# Substitutions in a nanobody against small ubiquitin-related modifier

Target, small ubiquitin-related modifier: MSATGNVGGGGPEEDKKPADQANHINLKVKGQDGNEVFFRIKRSTQMRKLMNAYCDRQSVDLNSIAFLFDGRRLRGEQTPDELEMEDGDEIDAMLHQTGGAE

Starting nanobody, numbered sequentially along the chain: DVQLVESGGGLVQPGGSLRLSCAASGFSISYFIMGWFRQAPGKEREFIGGIDEDGIVTYYAVSVKGRFTISRDNSKNTLYLQMNSLRPEDTAVYYCAADKKDGDTTRDIESYWGQGTLVTVSS

The predicted pose of the binder on its target:
């Protein structure tokens, strides 16, 4: 049994992989004040990540903001694929009527 | 101790490019959402973009979309900002920030800020 196998040492030339454009989607989140934040996420990413990032920017709790797509409220565990979102789709971020509980 | 240190700022001509780095020490950025902010003289601090813990989600303010690119290398514990097509209005002190969220509640449980690096865009 030969022990002289070639070692496929990884090439150092793979600095950065291009973004997988088929696996990514660009979404716009619009606040009630007209402010817009442009997101790029994977189609398999839970919307919670987008919601967290947006709320961090606004310095508010996730519970105080409702995110709407096509008039439907988004939940954090949903993904762009499950929601059948397309590149360039818009999400509305609105202050919760109840003041952020739940 | 915990520290975020920005570098790469400097003087650049309009239309030029610049790459900022933010090196973290004392903690692993792999558990943190990272972001870039800037503050121009006489203005309030402005959010410019962010990136999630594993680099899957990036997001940008309209003022920089298409011109700036955020990336991270968790193995080097470093955040990057590639700035292209720079304009005089991009002149500011640029800050990196790190936020760790509670996975269940999405509330911040740790937040850190760098001291900033100056970028001047001048013809």
């Amino acid at each position: 049994m030969s022990a002289t196998g070639n070692v496929g040492g990884g090439g150092p030339e793979e600095d950065k992989k291009p973004a997988d454009q088929a696996n990514h989607i660009n979404l716009k989140v619009k606040g009630q004040d007209g402010n817009e934040v442009f997101f790029r996420i994977k189609r398999s990413t839970q919307m919670r990540k987008l919601m967290n990032a947006y709320c961090d920017r606004q310095s508010v709790d996730l519970n105080s903001i409702a995110f709407l797509f096509d008039g439907r409220r988004l939940r954090g565990e949903q993904t762009p694929d499950e929601l059948e979102m397309e590149d360039g789709d818009e999400i509305d971020a609105m202050l919760h009527q109840t003041g952020g509980a739940e | 101790d915990v520290q975020l240190v920005e570098s790469g700022g400097g003087l650049v001509q309009p239309g030029g490019s610049l790459r900022l780095s933010c090196a973290a020490s004392g903690f692993s950025i792999s558990y943190f959402i990272m972001g870039w902010f800037r503050q121009a003289p006489g203005k309030e601090r402005e959010f410019i973009g962010g990136i999630d813990e594993d680099g899957i989600v990036t997001y940008y303010a309209v003022s920089v979309k298409g011109r700036f690119t955020i990336s991270r290398d968790n193995s080097k514990n470093t955040l990057y900002l590639q700035m292209n097509s720079l304009r005089p209005e991009d002149t500011a002190v640029y800050y990196c920030a790190a936020d760790k969220k509670d996975g269940d509640t999405t509330r911040d449980i740790e937040s850190y800020w760098g001291q900033g690096t100056l970028v001047t865009v001048s013809s």

All structures and binding effects described here were computed rather than observed.

## Step 1: K101L

The starting design served as the first baseline. Its CDR3 residue Lys101 lay against the target's Asp56 and formed a salt bridge with it. In silico, the K101L variant's affinity declined, and the substitution was dropped. No reliable complex emerged, perhaps because losing the positive charge left the binder's Asp99 and Asp108 unbalanced beside Asp56.

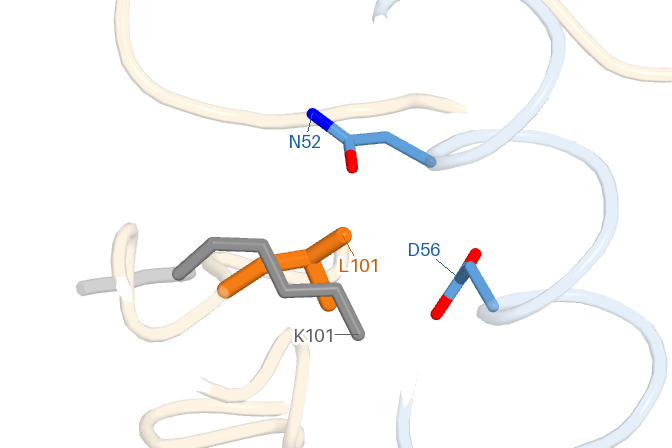
K101L near target Asn52 and Asp56, with the old side chain gray, the new one orange and target residues blue. The close-ups each come from a single predicted structure, whose polar contacts are dashed; the text counts only contacts that most of the models share.

## Step 2: R107K

Arg107, in CDR3, only grazed the target's Asp61. R107K tended to leave predicted binding alone, so the baseline kept arginine. Lysine made the same marginal contact, suggesting that either flexible, positive side chain could serve.

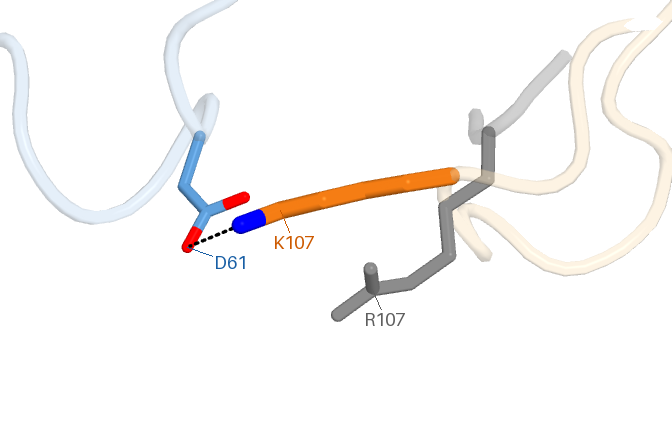
R107K near target Asp61, with the old binder laid onto the new pose.

## Step 3: R107Y

R107Y replaced the same arginine, at the fringe of target Asp61, with an aromatic residue. Modelled binding was impaired, and arginine stayed. The variant could not be placed with confidence. Since lysine was tolerated, charge or flexibility may have mattered here.

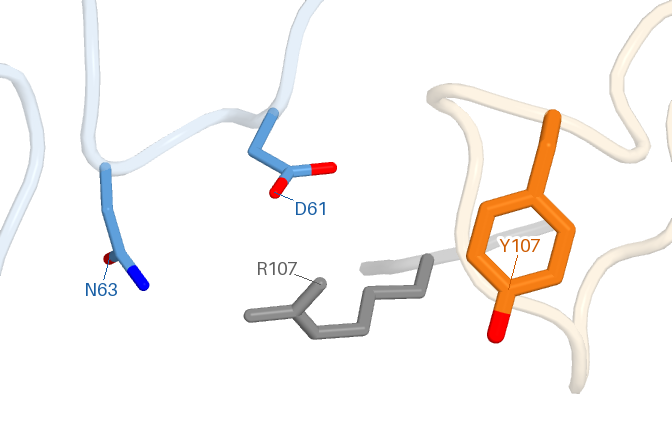
R107Y near target Asp61 and Asn63, with the variant laid onto the earlier pose.

## Step 4: Y59V

Tyr59, in CDR2, rested on the target's strand residues Val37 and Phe39 and helix residue Ala53. In the Y59V variant, the predicted bond with the target was weaker than in the baseline, which was retained. No dependable pose was found. Valine was probably too short to span strand and helix as the ring had.

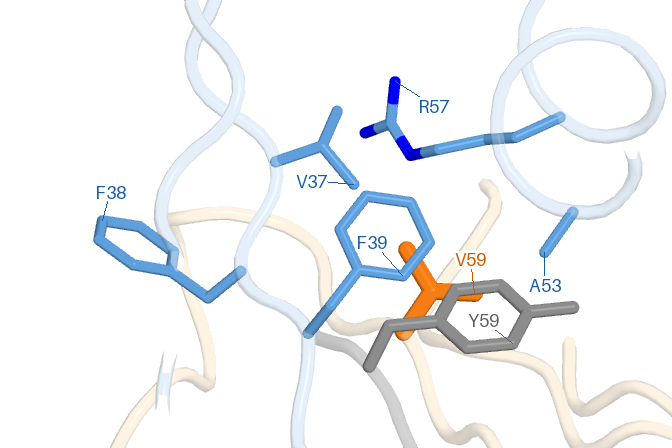
Y59V with target Val37, Phe38, Phe39, Ala53 and Arg57.

## Step 5: D108R

Asp108, in CDR3, held its negative charge close to that of the target's Asp56. The D108R variant's computed affinity improved over the baseline. Arg108 formed a salt bridge with Asp56, apparently turning a repulsion into an attraction. This variant became the baseline.

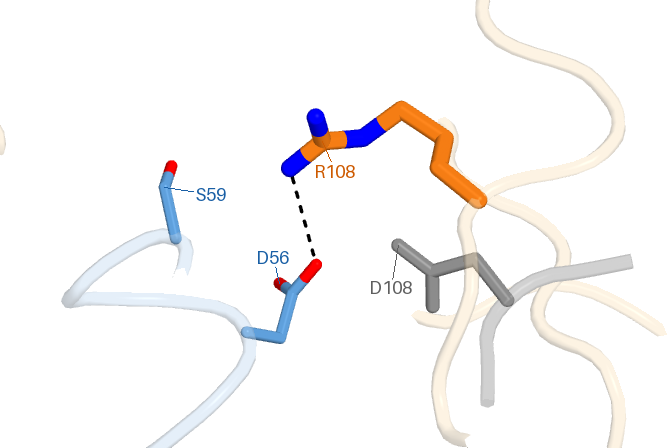
D108R with target Asp56 and Ser59.

## Step 6: Y59V

With Arg108 in place, Y59V again removed the ring that covered target Val37, Phe39 and Ala53. It worsened predicted binding and was set aside. The pose was again uncertain, suggesting that better charge pairing in CDR3 could not replace this packing.

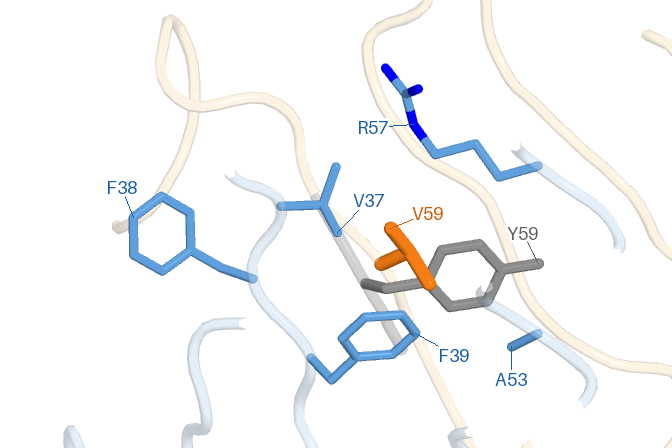
Y59V with target Val37, Phe38, Phe39, Ala53 and Arg57.

## Step 7: K101L

K101L was also repeated alongside Arg108, removing the lysine that touched target Asp56 and paired with its charge. Predicted binding was greatly improved, and D108R+K101L became the baseline.

Leu101 nestled against the target's Asn52 and Asp56. The binder's Asp99 also gained packing on Asp56, and its Thr106 a hydrogen bond to the backbone of target Leu62. Arg108 had probably taken over the balancing of charge, freeing position 101 for packing. The same substitution thus had opposite effects in backgrounds that differed only at position 108.

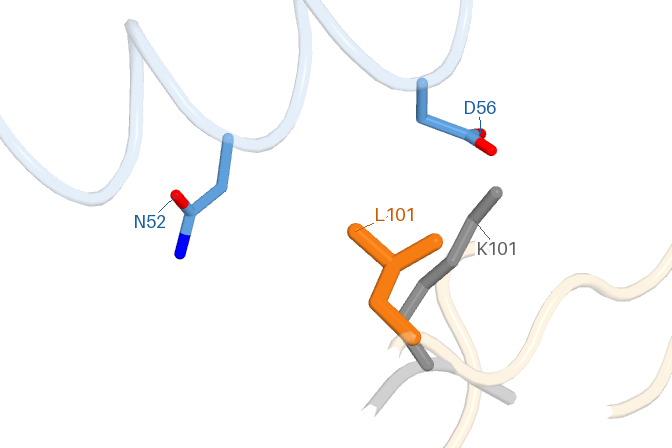
K101L with target Asn52 and Asp56.

## Step 8: D52Q

The binder's Asp52, in CDR2, formed a salt bridge with target Lys49. The D52Q variant was predicted to hold the target more weakly than the baseline and was not kept. Glutamine touched Lys49 and Ala53 and hydrogen-bonded to the Lys49 backbone. This apparently did not repay the loss of the salt bridge, Leu101's contact with target Asn52 and Thr106's hydrogen bond.

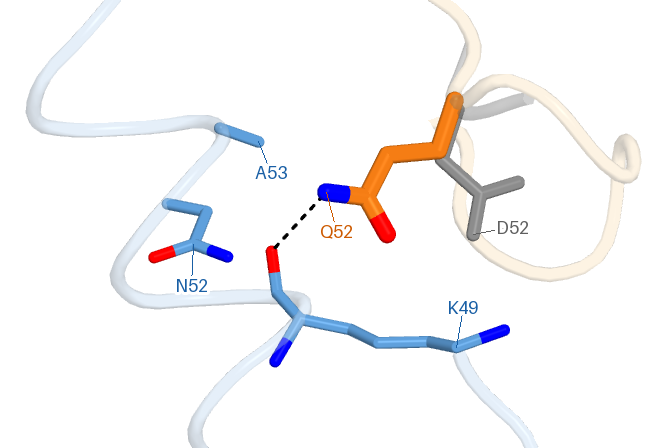
D52Q with target Lys49, Asn52 and Ala53.

## Step 9: I33F

Ile33, in CDR1, lightly brushed Asn52, Ala53 and Asp56 on the target helix. In silico, the I33F variant's affinity fell far below the baseline, so isoleucine stayed. The ring pressed on Asn52 and Ala53, while binder Ile56 traded target Lys42 for Lys49 and Leu101 lost Asn52. The added bulk may have disturbed the surrounding fit.

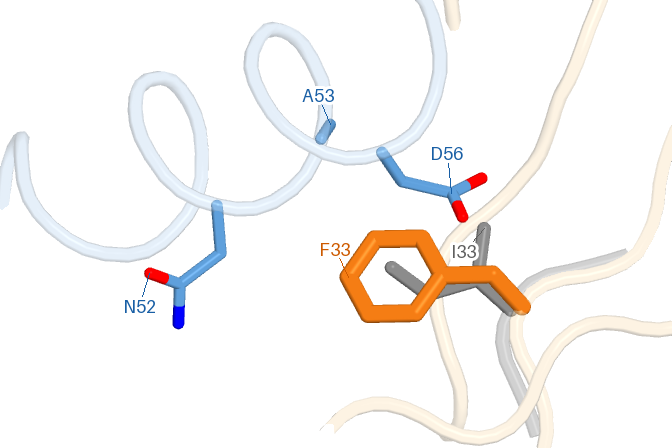
I33F with target Asn52, Ala53 and Asp56.

## Step 10: T105Y

Thr105, in CDR3, scarcely reached the target's Asp61 and Leu62. T105Y sharply worsened predicted binding and was discarded. Tyrosine settled on target Asn52, while Leu101 lost that contact and Thr106 lost its hold on Leu62. The large ring probably rearranged the loop.

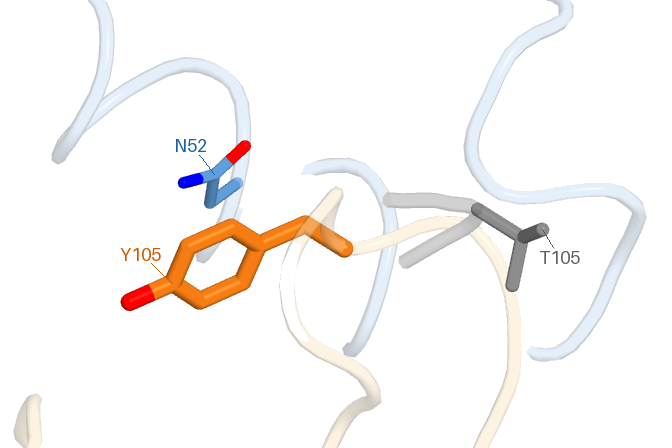
T105Y near target Asn52, with the old binder laid onto the new pose.

## Step 11: R108W

In the baseline, Arg108 formed a salt bridge with target Asp56 and hydrogen-bonded to its backbone and to Ser59. With R108W, modelled binding was severely impaired, and arginine remained. No trustworthy pose resulted. A rigid indole was presumably ill suited to this polar network.

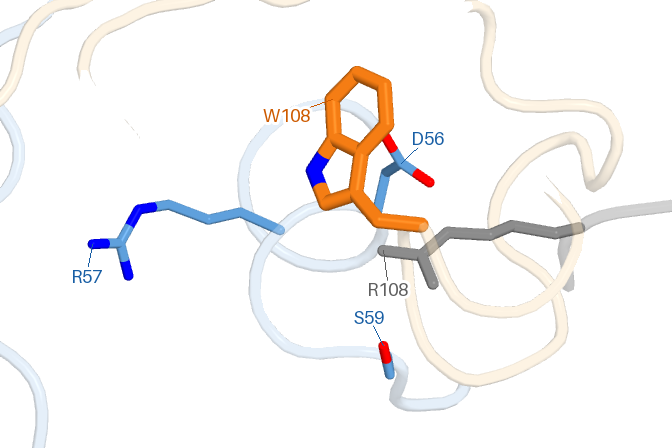
R108W near target Asp56, Arg57 and Ser59, with the variant laid onto the earlier pose.

## Step 12: L101V

Leu101 sat against the target's Asn52 and Asp56. In the L101V variant, the computed bond was about as strong as in the baseline, which kept leucine. Valine retained only the Asp56 contact, while Thr106 gained one with target Cys55. A smaller nonpolar side chain seemed sufficient.

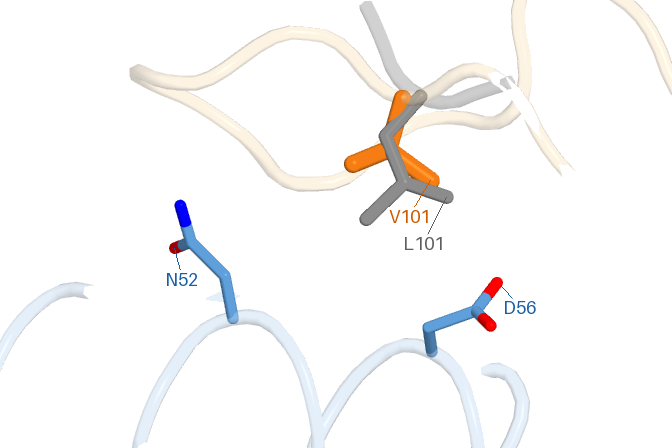
L101V with target Asn52 and Asp56.

## Step 13: R108G

R108G removed the side chain that engaged target Asp56 and Ser59. Computed affinity declined steeply, leaving the baseline in place. The binding geometry was unresolved, but glycine could offer none of arginine's side-chain bonds and may also have loosened CDR3.

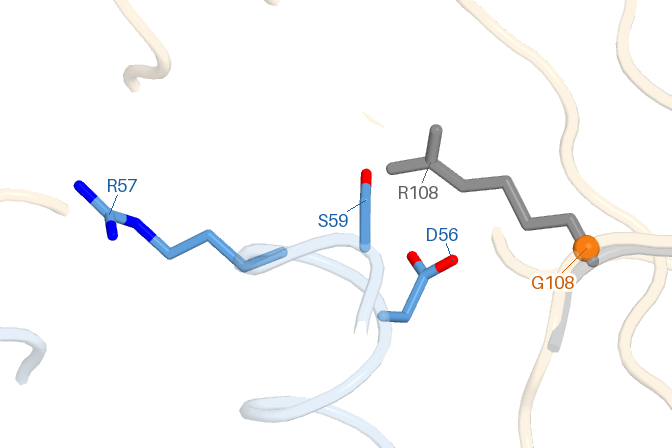
R108G with target Asp56, Arg57 and Ser59.

## Step 14: T58A

Thr58, in CDR2, shared a backbone-to-backbone hydrogen bond with the target's strand residue Arg40. T58A made predicted binding much worse and was rejected. Alanine kept that bond, so the contacts did not explain the loss.

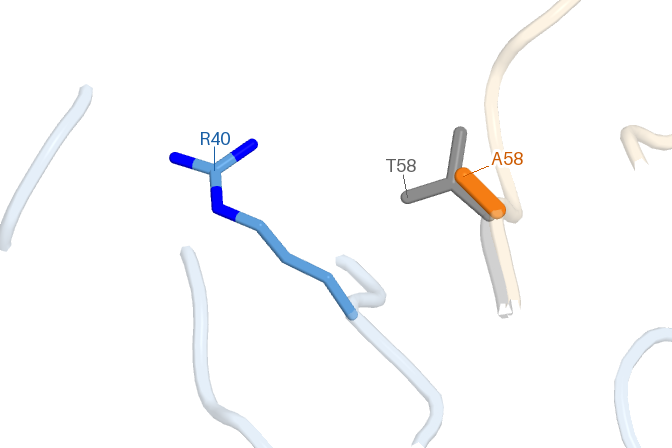
T58A with target Arg40.

## Step 15: L101D

L101D put a carboxylate where leucine had met target Asn52 and Asp56. Binding was heavily impaired in the model, and leucine stayed. No convincing complex formed. Repulsion from Asp56 was a likely cause, given that uncharged valine had been tolerated.

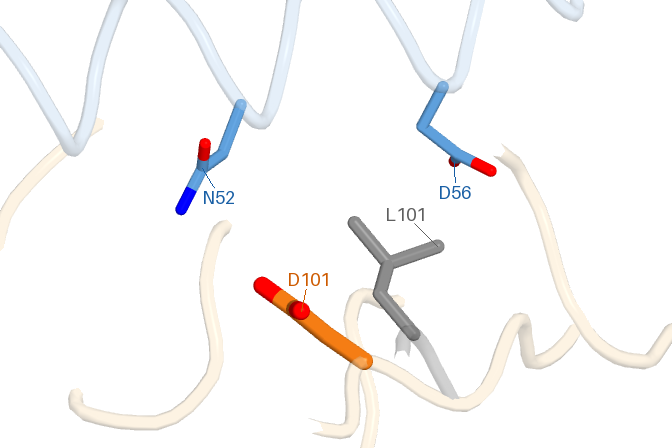
L101D near target Asn52 and Asp56, with the variant laid onto the earlier pose.

## Step 16: T105W

T105W enlarged the threonine that skimmed target Asp61 and Leu62. The predicted bond with the target was far weaker than in the baseline, which stood. Tryptophan leaned on target Arg48 and Asn52, and Thr106 lost its packing against Leu62. As with tyrosine, the ring seemed to gain contacts at its neighbor's expense.

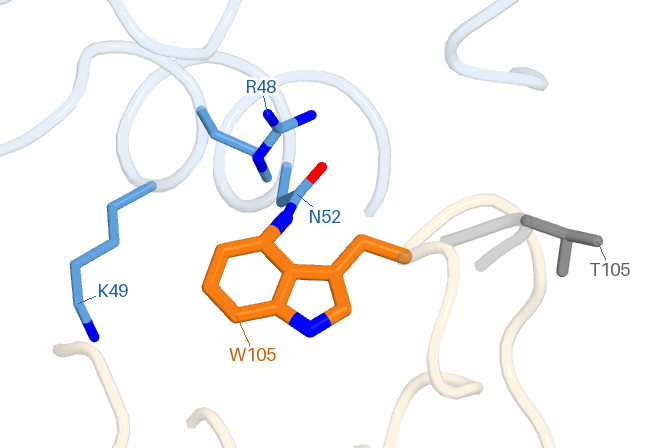
T105W near target Arg48, Lys49 and Asn52, with the old binder laid onto the new pose.

## Step 17: R108Q

R108Q exchanged the arginine bonded to target Asp56 and Ser59 for a neutral amide. In silico, affinity was on par with the baseline, and arginine was retained. Glutamine hydrogen-bonded to both the backbone and side chain of Asp56. A long hydrogen-bond donor therefore appeared adequate here, even without a charge.

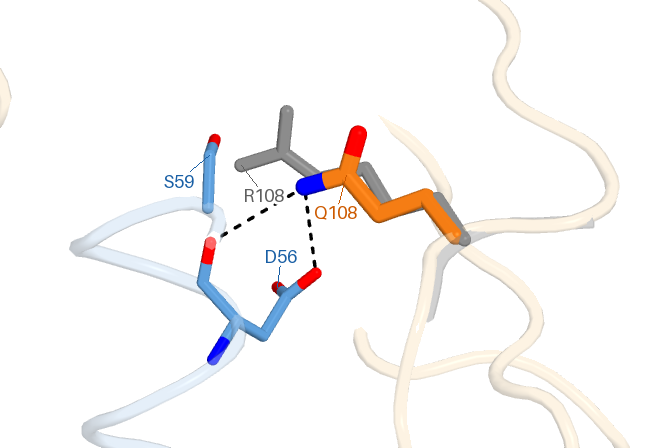
R108Q near target Asp56 and Ser59, with the old binder laid onto the new pose.

## Step 18: T106D

Thr106, in CDR3, touched target Asn52 and Leu62 and hydrogen-bonded to the Leu62 backbone. T106D greatly worsened computed binding and was dropped. Aspartate formed a salt bridge with target Arg48 and both touched and hydrogen-bonded to Asn52. However, the Leu62 contacts vanished, as did a salt bridge from binder Asp54 to target Lys49. Those losses, or more negative charge near Asp56, may have outweighed the gains.

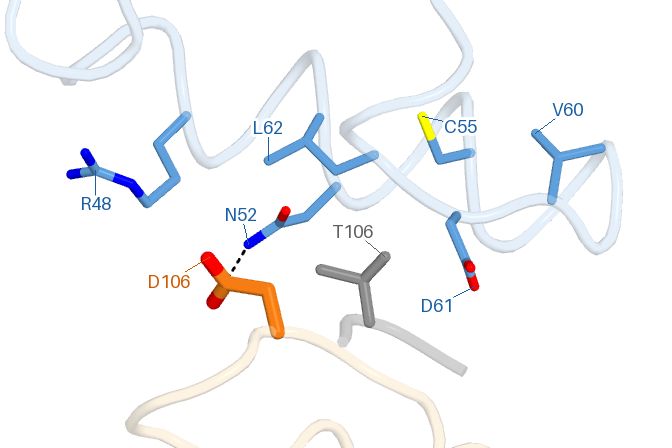
T106D with target Arg48, Asn52, Cys55, Val60, Asp61 and Leu62.

## Step 19: T106R

T106R placed a long, positive side chain where threonine had contacted target Asn52 and Leu62. Predicted binding was improved, and the variant became the baseline. Arg106 lay against Asn52 and formed a salt bridge with target Asp56. The pose shifted, moving binder Ile56 from target Lys42 to Lys49 and taking binder Asp99 away from Asp56. The gain plausibly came from both new attraction and relieved repulsion.

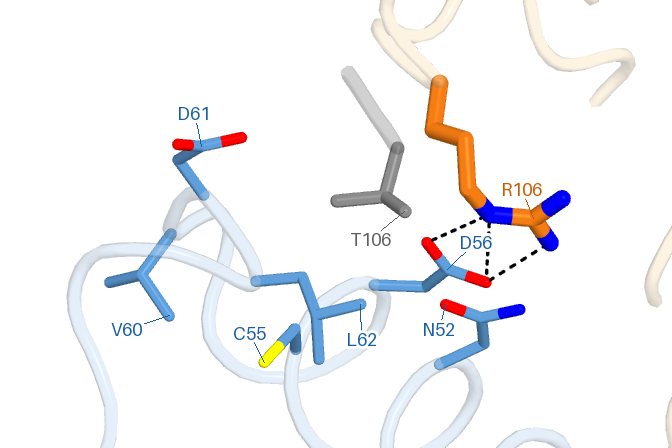
T106R with target Asn52, Cys55, Asp56, Val60, Asp61 and Leu62.

## The final design: K101L+T106R+D108R

The best design carried K101L+T106R+D108R. It was predicted to bind far better than the start, with a confidently modelled interface.

Final sequence: DVQLVESGGGLVQPGGSLRLSCAASGFSISYFIMGWFRQAPGKEREFIGGIDEDGIVTYYAVSVKGRFTISRDNSKNTLYLQMNSLRPEDTAVYYCAADKLDGDTRRRIESYWGQGTLVTVSS

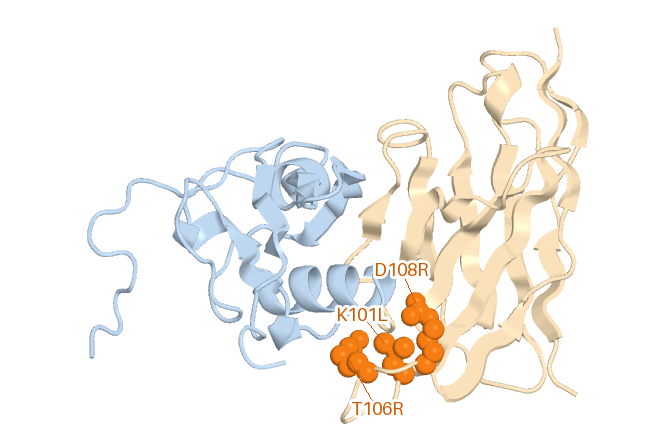
The final complex, with the target pale blue, the binder pale orange and the K101L+T106R+D108R side chains as orange spheres.

## What this target wants from a binder

The predictions favored keeping CDR2 and the adjoining framework against the target's strand. Binder Thr58 and Tyr60 paired through their backbones with Arg40 and Phe38, while Val57 and the Tyr59 ring bridged strand and helix. Framework Val62 and Lys65 covered target Phe38, and Phe47 met target Arg57. Aspartate was preferred to glutamine at binder position 52.

In CDR3, the predictions favored side chains that complemented target Asp56: arginine at 106 and a long hydrogen-bond donor, arginine or glutamine, at 108. Nonpolar leucine or valine suited 101, although leucine helped only once arginine had replaced Asp108.

They disfavored aspartate at 101, 106 or 108, the aromatic residues tried at 33, 105, 107 and 108, glycine at 108, and trimming Thr58 or Tyr59. New contacts alone were a poor guide, since several variants that made them gave up existing ones and were predicted to bind more weakly.